The target is the small ribosomal subunit protein uS7 from Thermus thermophilus.

Target sequence: ARRRRAEVRQLQPDLVYGDVLVTAFINKIMRDGKKNLAARIFYDACKIIQEKTGQEPLKVFKQAVENVKPRMEVRSRRVGGANYQVPMEVSPRRQQSLALRWLVQAANQRPERRAAVRIAHELMDAAEGKGGAVKKKEDVERMAEANRAYAHYRW

Starting binder sequence: SEEEDAKAIEELFKDFAKAANEGDEEEQAKIVKELFGFMPEEEIEYAKSLVSDKVSEDMSEDEILILLLPAILLYLFDKYPDFFNQ

Structure prediction before any mutation:
Amino acid sequence: ARRRRAEVRQLQPDLVYGDVLVTAFINKIMRDGKKNLAARIFYDACKIIQEKTGQEPLKVFKQAVENVKPRMEVRSRRVGGANYQVPMEVSPRRQQSLALRWLVQAANQRPERRAAVRIAHELMDAAEGKGGAVKKKEDVERMAEANRAYAHYRW
Amino acid sequence: SEEEDAKAIEELFKDFAKAANEGDEEEQAKIVKELFGFMPEEEIEYAKSLVSDKVSEDMSEDEILILLLPAILLYLFDKYPDFFNQ
């Protein structure tokens, strides 16, 4: 109840698609509180996606996010004064947060000069199962698997 | 040889586990640095990028090094698959 009210206050649907996930992504793009600029970058990226693929931009965006969601990660846990790194399933809420963060981070590493183009190209790549964000997701999951295998060396 | 490398790495994995059980973070960090000797610099930097989301301003250098172990395992298991892929 109390936690739910705060959540609703922070995550309103976006003005164009009426979609909370879009708002969450715009918030990840945002720098220095410049929400109007971040929104323009996203909507310009949507235009680029439509022009280049002919597909509905919201569908491409949602496919990209789904492909970047990690199912497993390594987390630190303290047990009896010792600190262990253990593979754990990722909650749906955290899966979404990480996917959005990684898409923005991967886009920012791209060479294209315009932010809208960087975002568009990363989303298009991710929707096809490739790109820097998908690579990050795959490596995070593979780290969890390697960490599980490491347990054999603990005895 | 790859066999000699794999044996040395395996002992370091065991030593890391022992240090973790004893809560000896300084020894864990030392072991991570020794594992770097089996990795090219570019792979060490990539490993750092994989865990960067988990690094915070209040973490010591030793704590940051310890965070790298899963990424190091990822690289070394791929590099020496005949010895570690079980």

All structures and binding effects described here come from computational predictions, not measurements.

## Candidate 1

The starting binder is the first reference, and adding E10M, K14L and N21W to its first helix sharply decreases predicted affinity. In the reference, binder Glu10 rests against target Tyr153, which binder Lys14 only grazes, and binder Asn21 hydrogen-bonds to target Tyr84. The candidate cannot be placed reliably on the target, so the loss cannot be traced to one mutation.

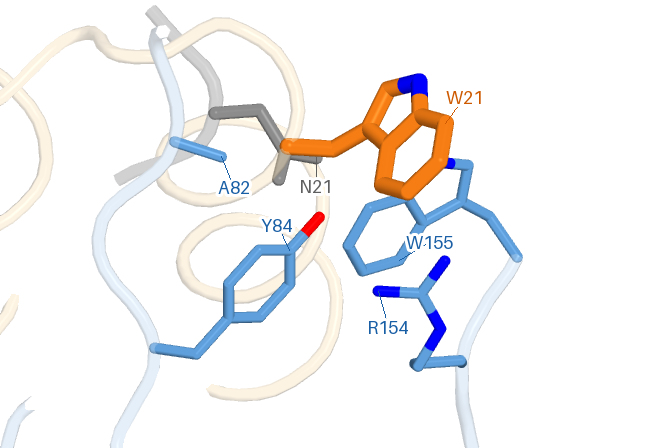
N21W near target Tyr84, Arg154 and Trp155, with the old side chain gray, the new one orange and target residues blue. In every panel, a dashed line is a polar contact in that particular model; the discussion ignores those that don't recur across predictions.

## Candidate 2

With F13I, A29G and F36L, predicted affinity probably decreases. Of these binder positions, only Phe13 has steady target partners, Tyr150 and Tyr153. Glycine may weaken helix 2, but the new binding geometry is too uncertain to reveal a cause.

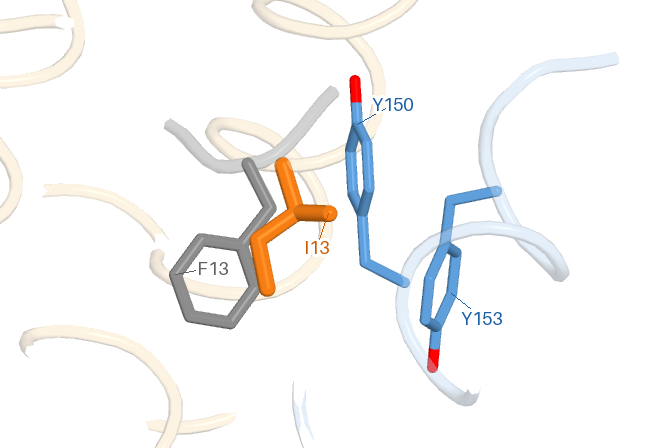
F13I beside target Tyr150 and Tyr153.

## Candidate 3

L50W and V51F, both in helix 3, decrease predicted affinity greatly. Binder Leu50 originally fits against target Lys136, Asp139 and Met143, and binder Val51 brushes that methionine. No dependable complex emerges, perhaps because two aromatic side chains are too bulky here.

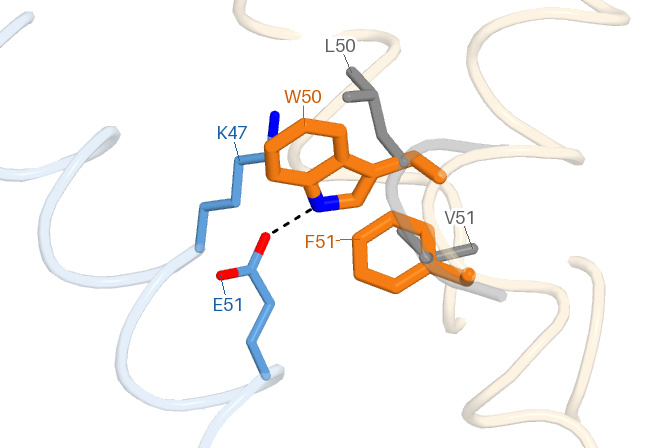
L50W and V51F with target Lys47 and Glu51, the old binder superimposed on the new pose.

## Candidate 4

Predicted affinity falls steeply with L50M, I66L and L73F. Besides altering binder Leu50, these mutations affect helix 4, where the Ile66 backbone hydrogen-bonds to target Gln85 and binder Leu73 lies against target Ala146 and Tyr150. All three side chains stay hydrophobic, yet the binder's placement becomes uncertain, suggesting that shape matters too.

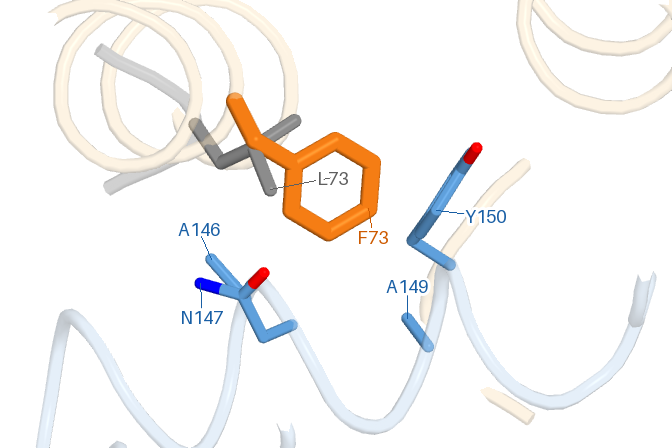
L73F among target Ala146, Asn147, Ala149 and Tyr150.

## Candidate 5

F13I, K54N and S56P leave predicted affinity essentially unchanged, so the starting binder remains the reference. Binder Ile13 still meets target Tyr150 and Tyr153, although helix 1 loses its backbone hydrogen bonds to the former. In the binder's loop, Asn54 keeps the hydrogen bond to the target's Val74 backbone and adds one to target Arg94, while position 56 still has no steady partner. Gains and losses may cancel.

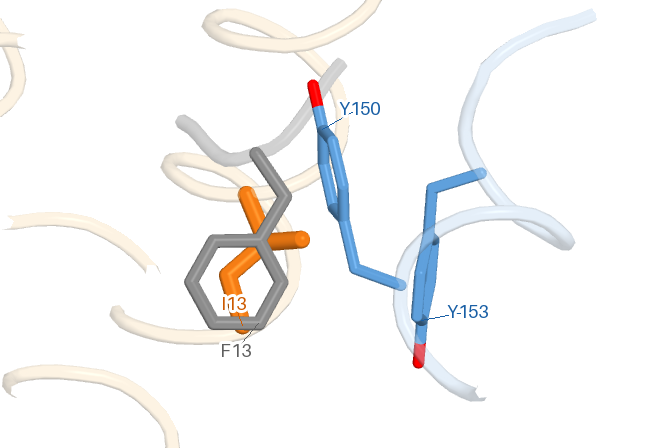
F13I with target Tyr150 and Tyr153.

## Candidate 6

E25D and L69F increase predicted affinity greatly, and this candidate becomes the reference. In helix 4, Phe69 lies against target Tyr150 as leucine did. In helix 2, Glu25 grazes target Arg78 and Asn83, whereas the shorter aspartate grazes only the latter. An aromatic ring may suit the tyrosine better, but the contacts change too little to explain the gain, and neither mutation is tested alone.

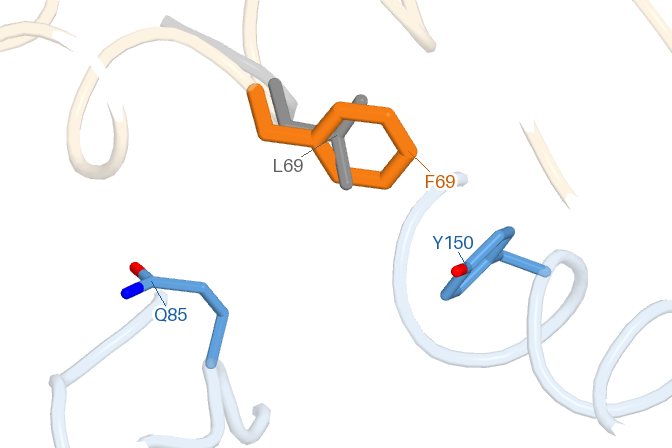
L69F beside target Gln85 and Tyr150.

## Candidate 7

Adding E10D, A20E and S49D increases predicted affinity, and all three are carried forward. In helix 1, Glu20 keeps alanine's contact with target Tyr84 and reaches further, hydrogen-bonding to target Tyr150 and forming a salt bridge with target Arg154. Binder Asp10 adds a hydrogen bond to target Tyr153, and Asp49 in helix 3 adds a salt bridge to target Lys136. Carboxylates pair well with tyrosine hydroxyls and basic side chains, so each may contribute.

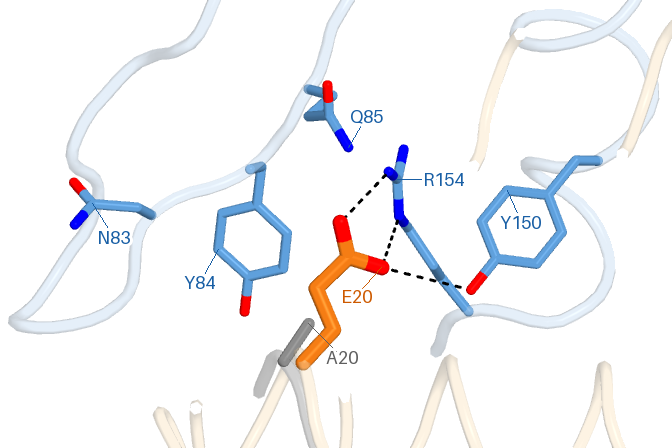
A20E among target Tyr84, Gln85, Tyr150 and Arg154.

## Candidate 8

S52E, K54N and I72V bring a slight increase in predicted affinity and join the reference. Glu52 in helix 3 turns a glancing contact with target Lys136 into a salt bridge, a plausible source of the gain. Binder position 54 trades its hydrogen bond to the target's Val74 backbone for one to target Arg94. Neither side chain at binder position 72 steadily engages the target.

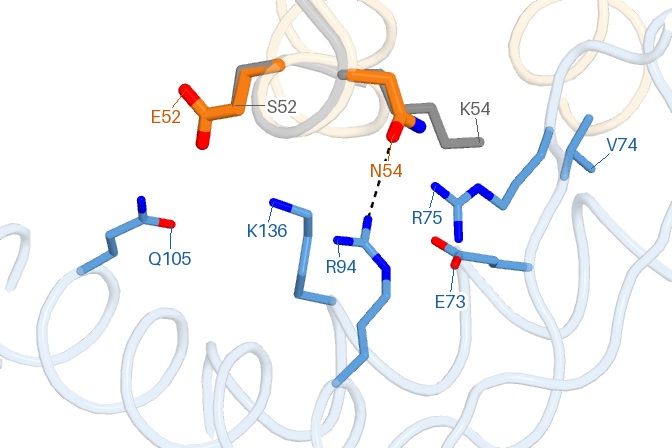
K54N and S52E with target Val74, Arg94 and Lys136.

## Candidate 9

L50I alone causes a large decrease in predicted affinity. Binder Ile50 still touches target Met143 and makes a backbone hydrogen bond to target Lys136, but loses leucine's packing against that lysine and target Asp139. The salt bridge from binder Glu52 also disappears. The two side chains are the same size, so branching nearer the backbone probably spoils the fit of helix 3.

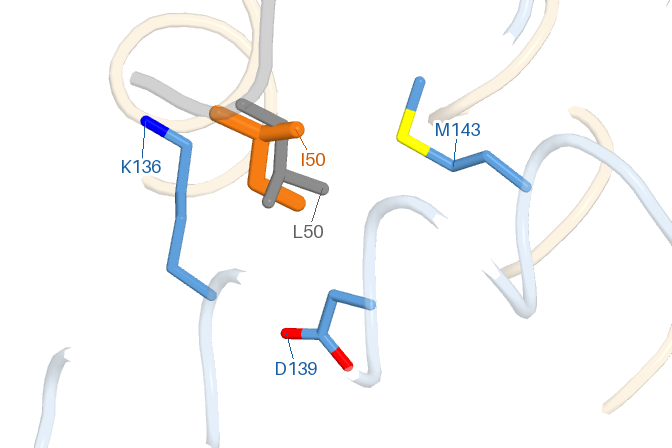
L50I beside target Lys136, Asp139 and Met143.

## Candidate 10

Predicted affinity holds about steady with Q86L, which is not kept. The binder's terminal glutamine has no lasting partner, whereas leucine reaches target Ala149 and His152. A contact made by a potentially mobile chain end may be worth little.

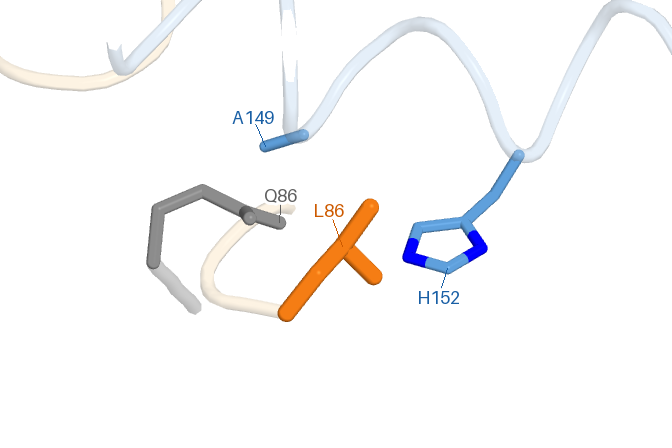
Q86L near target Ala149 and His152, with the old binder overlaid on the new pose.

## Candidate 11

P70I, in helix 4, strongly decreases predicted affinity. Binder Pro70 nestles against target Val74 and Gln85, and with isoleucine no trustworthy arrangement is found. The branched side chain may not fit where the compact ring does.

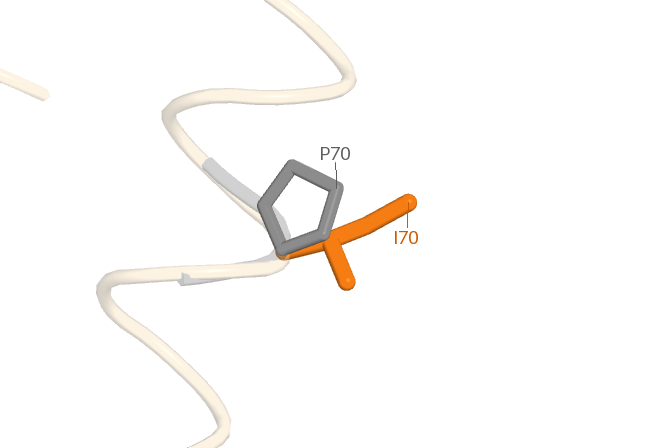
P70I, with the old binder overlaid on the new pose and no target residue near enough to draw.

## Candidate 12

P70G, at the same position, decreases predicted affinity. Glycine gives up the contacts with target Val74 and Gln85 and only skims target Met143. Since both a larger and a smaller residue fare worse, the site appears to favor proline's particular shape or rigidity.

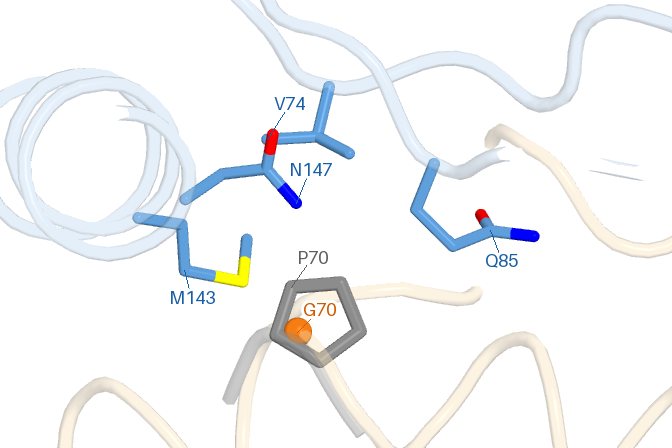
P70G with target Val74, Gln85, Met143 and Asn147.

## Candidate 13

Together, F13I, F16D and P70R decrease predicted affinity sharply. In the reference, binder Phe13 leans on target Tyr153 and binder Phe16 just reaches target Tyr150. The new contacts cannot be read reliably. Losing binder Pro70 is a likely cause, given candidates 11 and 12, though the other mutations may contribute.

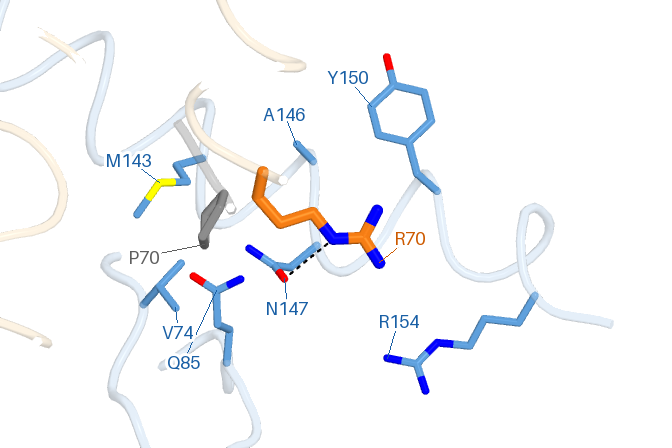
P70R among target Val74, Gln85, Met143 and Tyr150.

## Candidate 14

A large decrease in predicted affinity follows D10L, D78E and P81Y. A leucine side chain cannot reproduce the hydrogen bond from binder Asp10 to target Tyr153, and lengthening Asp78 in helix 4 could misalign its salt bridge with target Arg142. Binder Pro81 has no steady partner but may shape its loop. Without a well-defined complex, these remain conjectures.

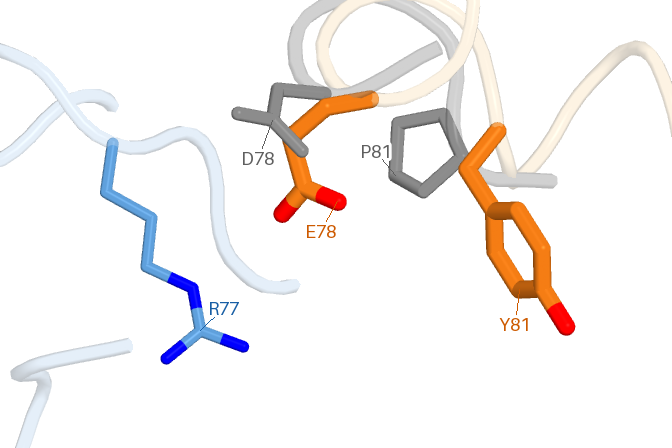
D78E and P81Y with target Arg77, the old binder superimposed on the new pose.

## Candidate 15

K14T, A71Y and L73Q lower predicted affinity markedly. In the reference, binder Lys14 meets target Tyr153, binder Ala71 lightly touches target Met143, and binder Leu73 covers target Ala146 and Tyr150. Tyrosine may crowd this face of helix 4 and glutamine may be too polar for it, but the model is too uncertain to tell.

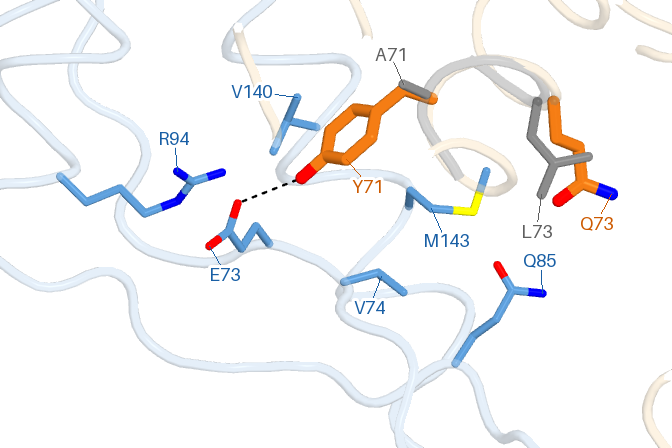
A71Y and L73Q with target Val74, Gln85, Val140 and Met143, the old binder overlaid on the new pose.

## Candidate 16

F13I on its own increases predicted affinity and enters the reference. Binder Phe13 contacts only target Tyr153, whereas isoleucine also meets target Tyr150. Binder Phe16, Ala17 and Glu20 now settle against target Tyr150 too, apparently outweighing the hydrogen bonds lost by binder Ala17 and Asn21. In candidates 2, 5 and 13, accompanying mutations or a different background may have masked this benefit.

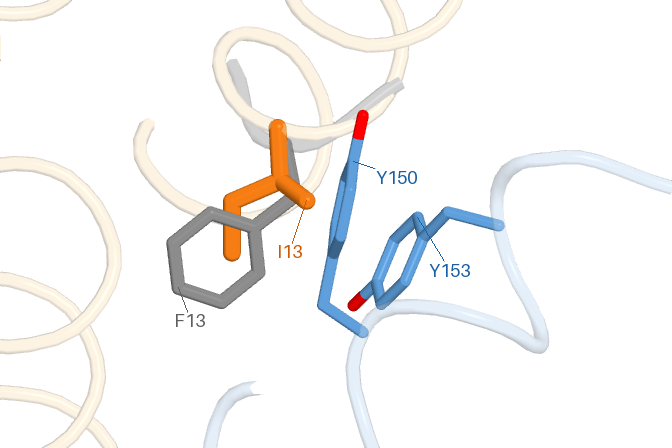
F13I next to target Tyr150 and Tyr153.

## Candidate 17

With N21F, F77M and D78Y, predicted affinity decreases greatly. Binder Phe21 finds target Trp155 where asparagine had no steady partner, and binder Met77 preserves the contact with target Ala146. However, binder Tyr78 loses the salt bridge to target Arg142, and the one between binder Asp25 and target Arg78 also goes. These lost charge pairs may outweigh the new aromatic contact.

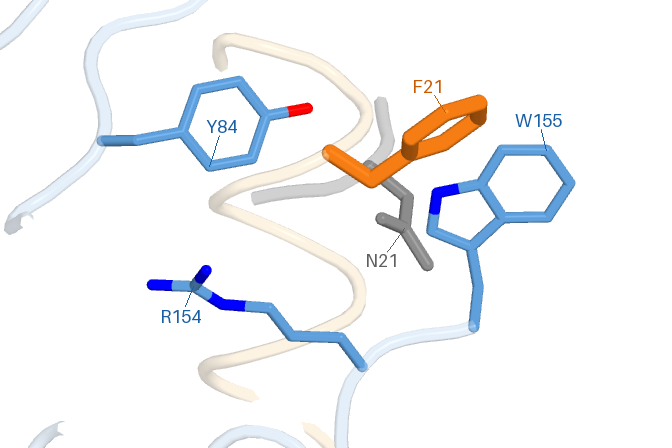
N21F near target Tyr84, Arg154 and Trp155.

## What the predictions favor

Candidate 16 is the best design overall, with a confidently modelled interface and much higher predicted affinity than the start. It carries E10D, F13I, A20E, E25D, S49D, S52E, K54N, L69F and I72V.

Final binder sequence: SEEEDAKAIDELIKDFAKAENEGDDEEQAKIVKELFGFMPEEEIEYAKDLVEDNVSEDMSEDEILILLFPAVLLYLFDKYPDFFNQ

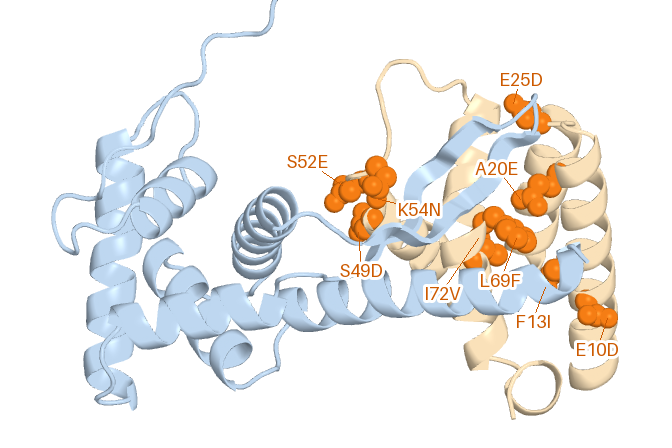
The final complex, with the target pale blue, the binder pale orange and side chains that differ from the start as orange spheres.

The predictions favor a closely fitted hydrophobic center. Binder Ile13, Phe16, Ala17, Phe69 and Leu73 gather around target Tyr150, binder Leu50, Val51, Ala71 and Leu74 cover target Met143, and binder Pro70 fits against target Val74 and Gln85.

Around this center, they favor acidic side chains facing basic ones. Binder Glu20 pairs with target Arg154, binder Asp25 and Glu63 with target Arg78, binder Glu52 and Asp53 with target Lys136, and binder Asp78 with target Arg142.

The clearest changes to avoid are replacing binder Pro70 and putting isoleucine in place of binder Leu50. Combined mutations also argue, less directly, against bulky aromatics at binder positions 50, 51 and 71, and against altering binder Leu73 or Asp78.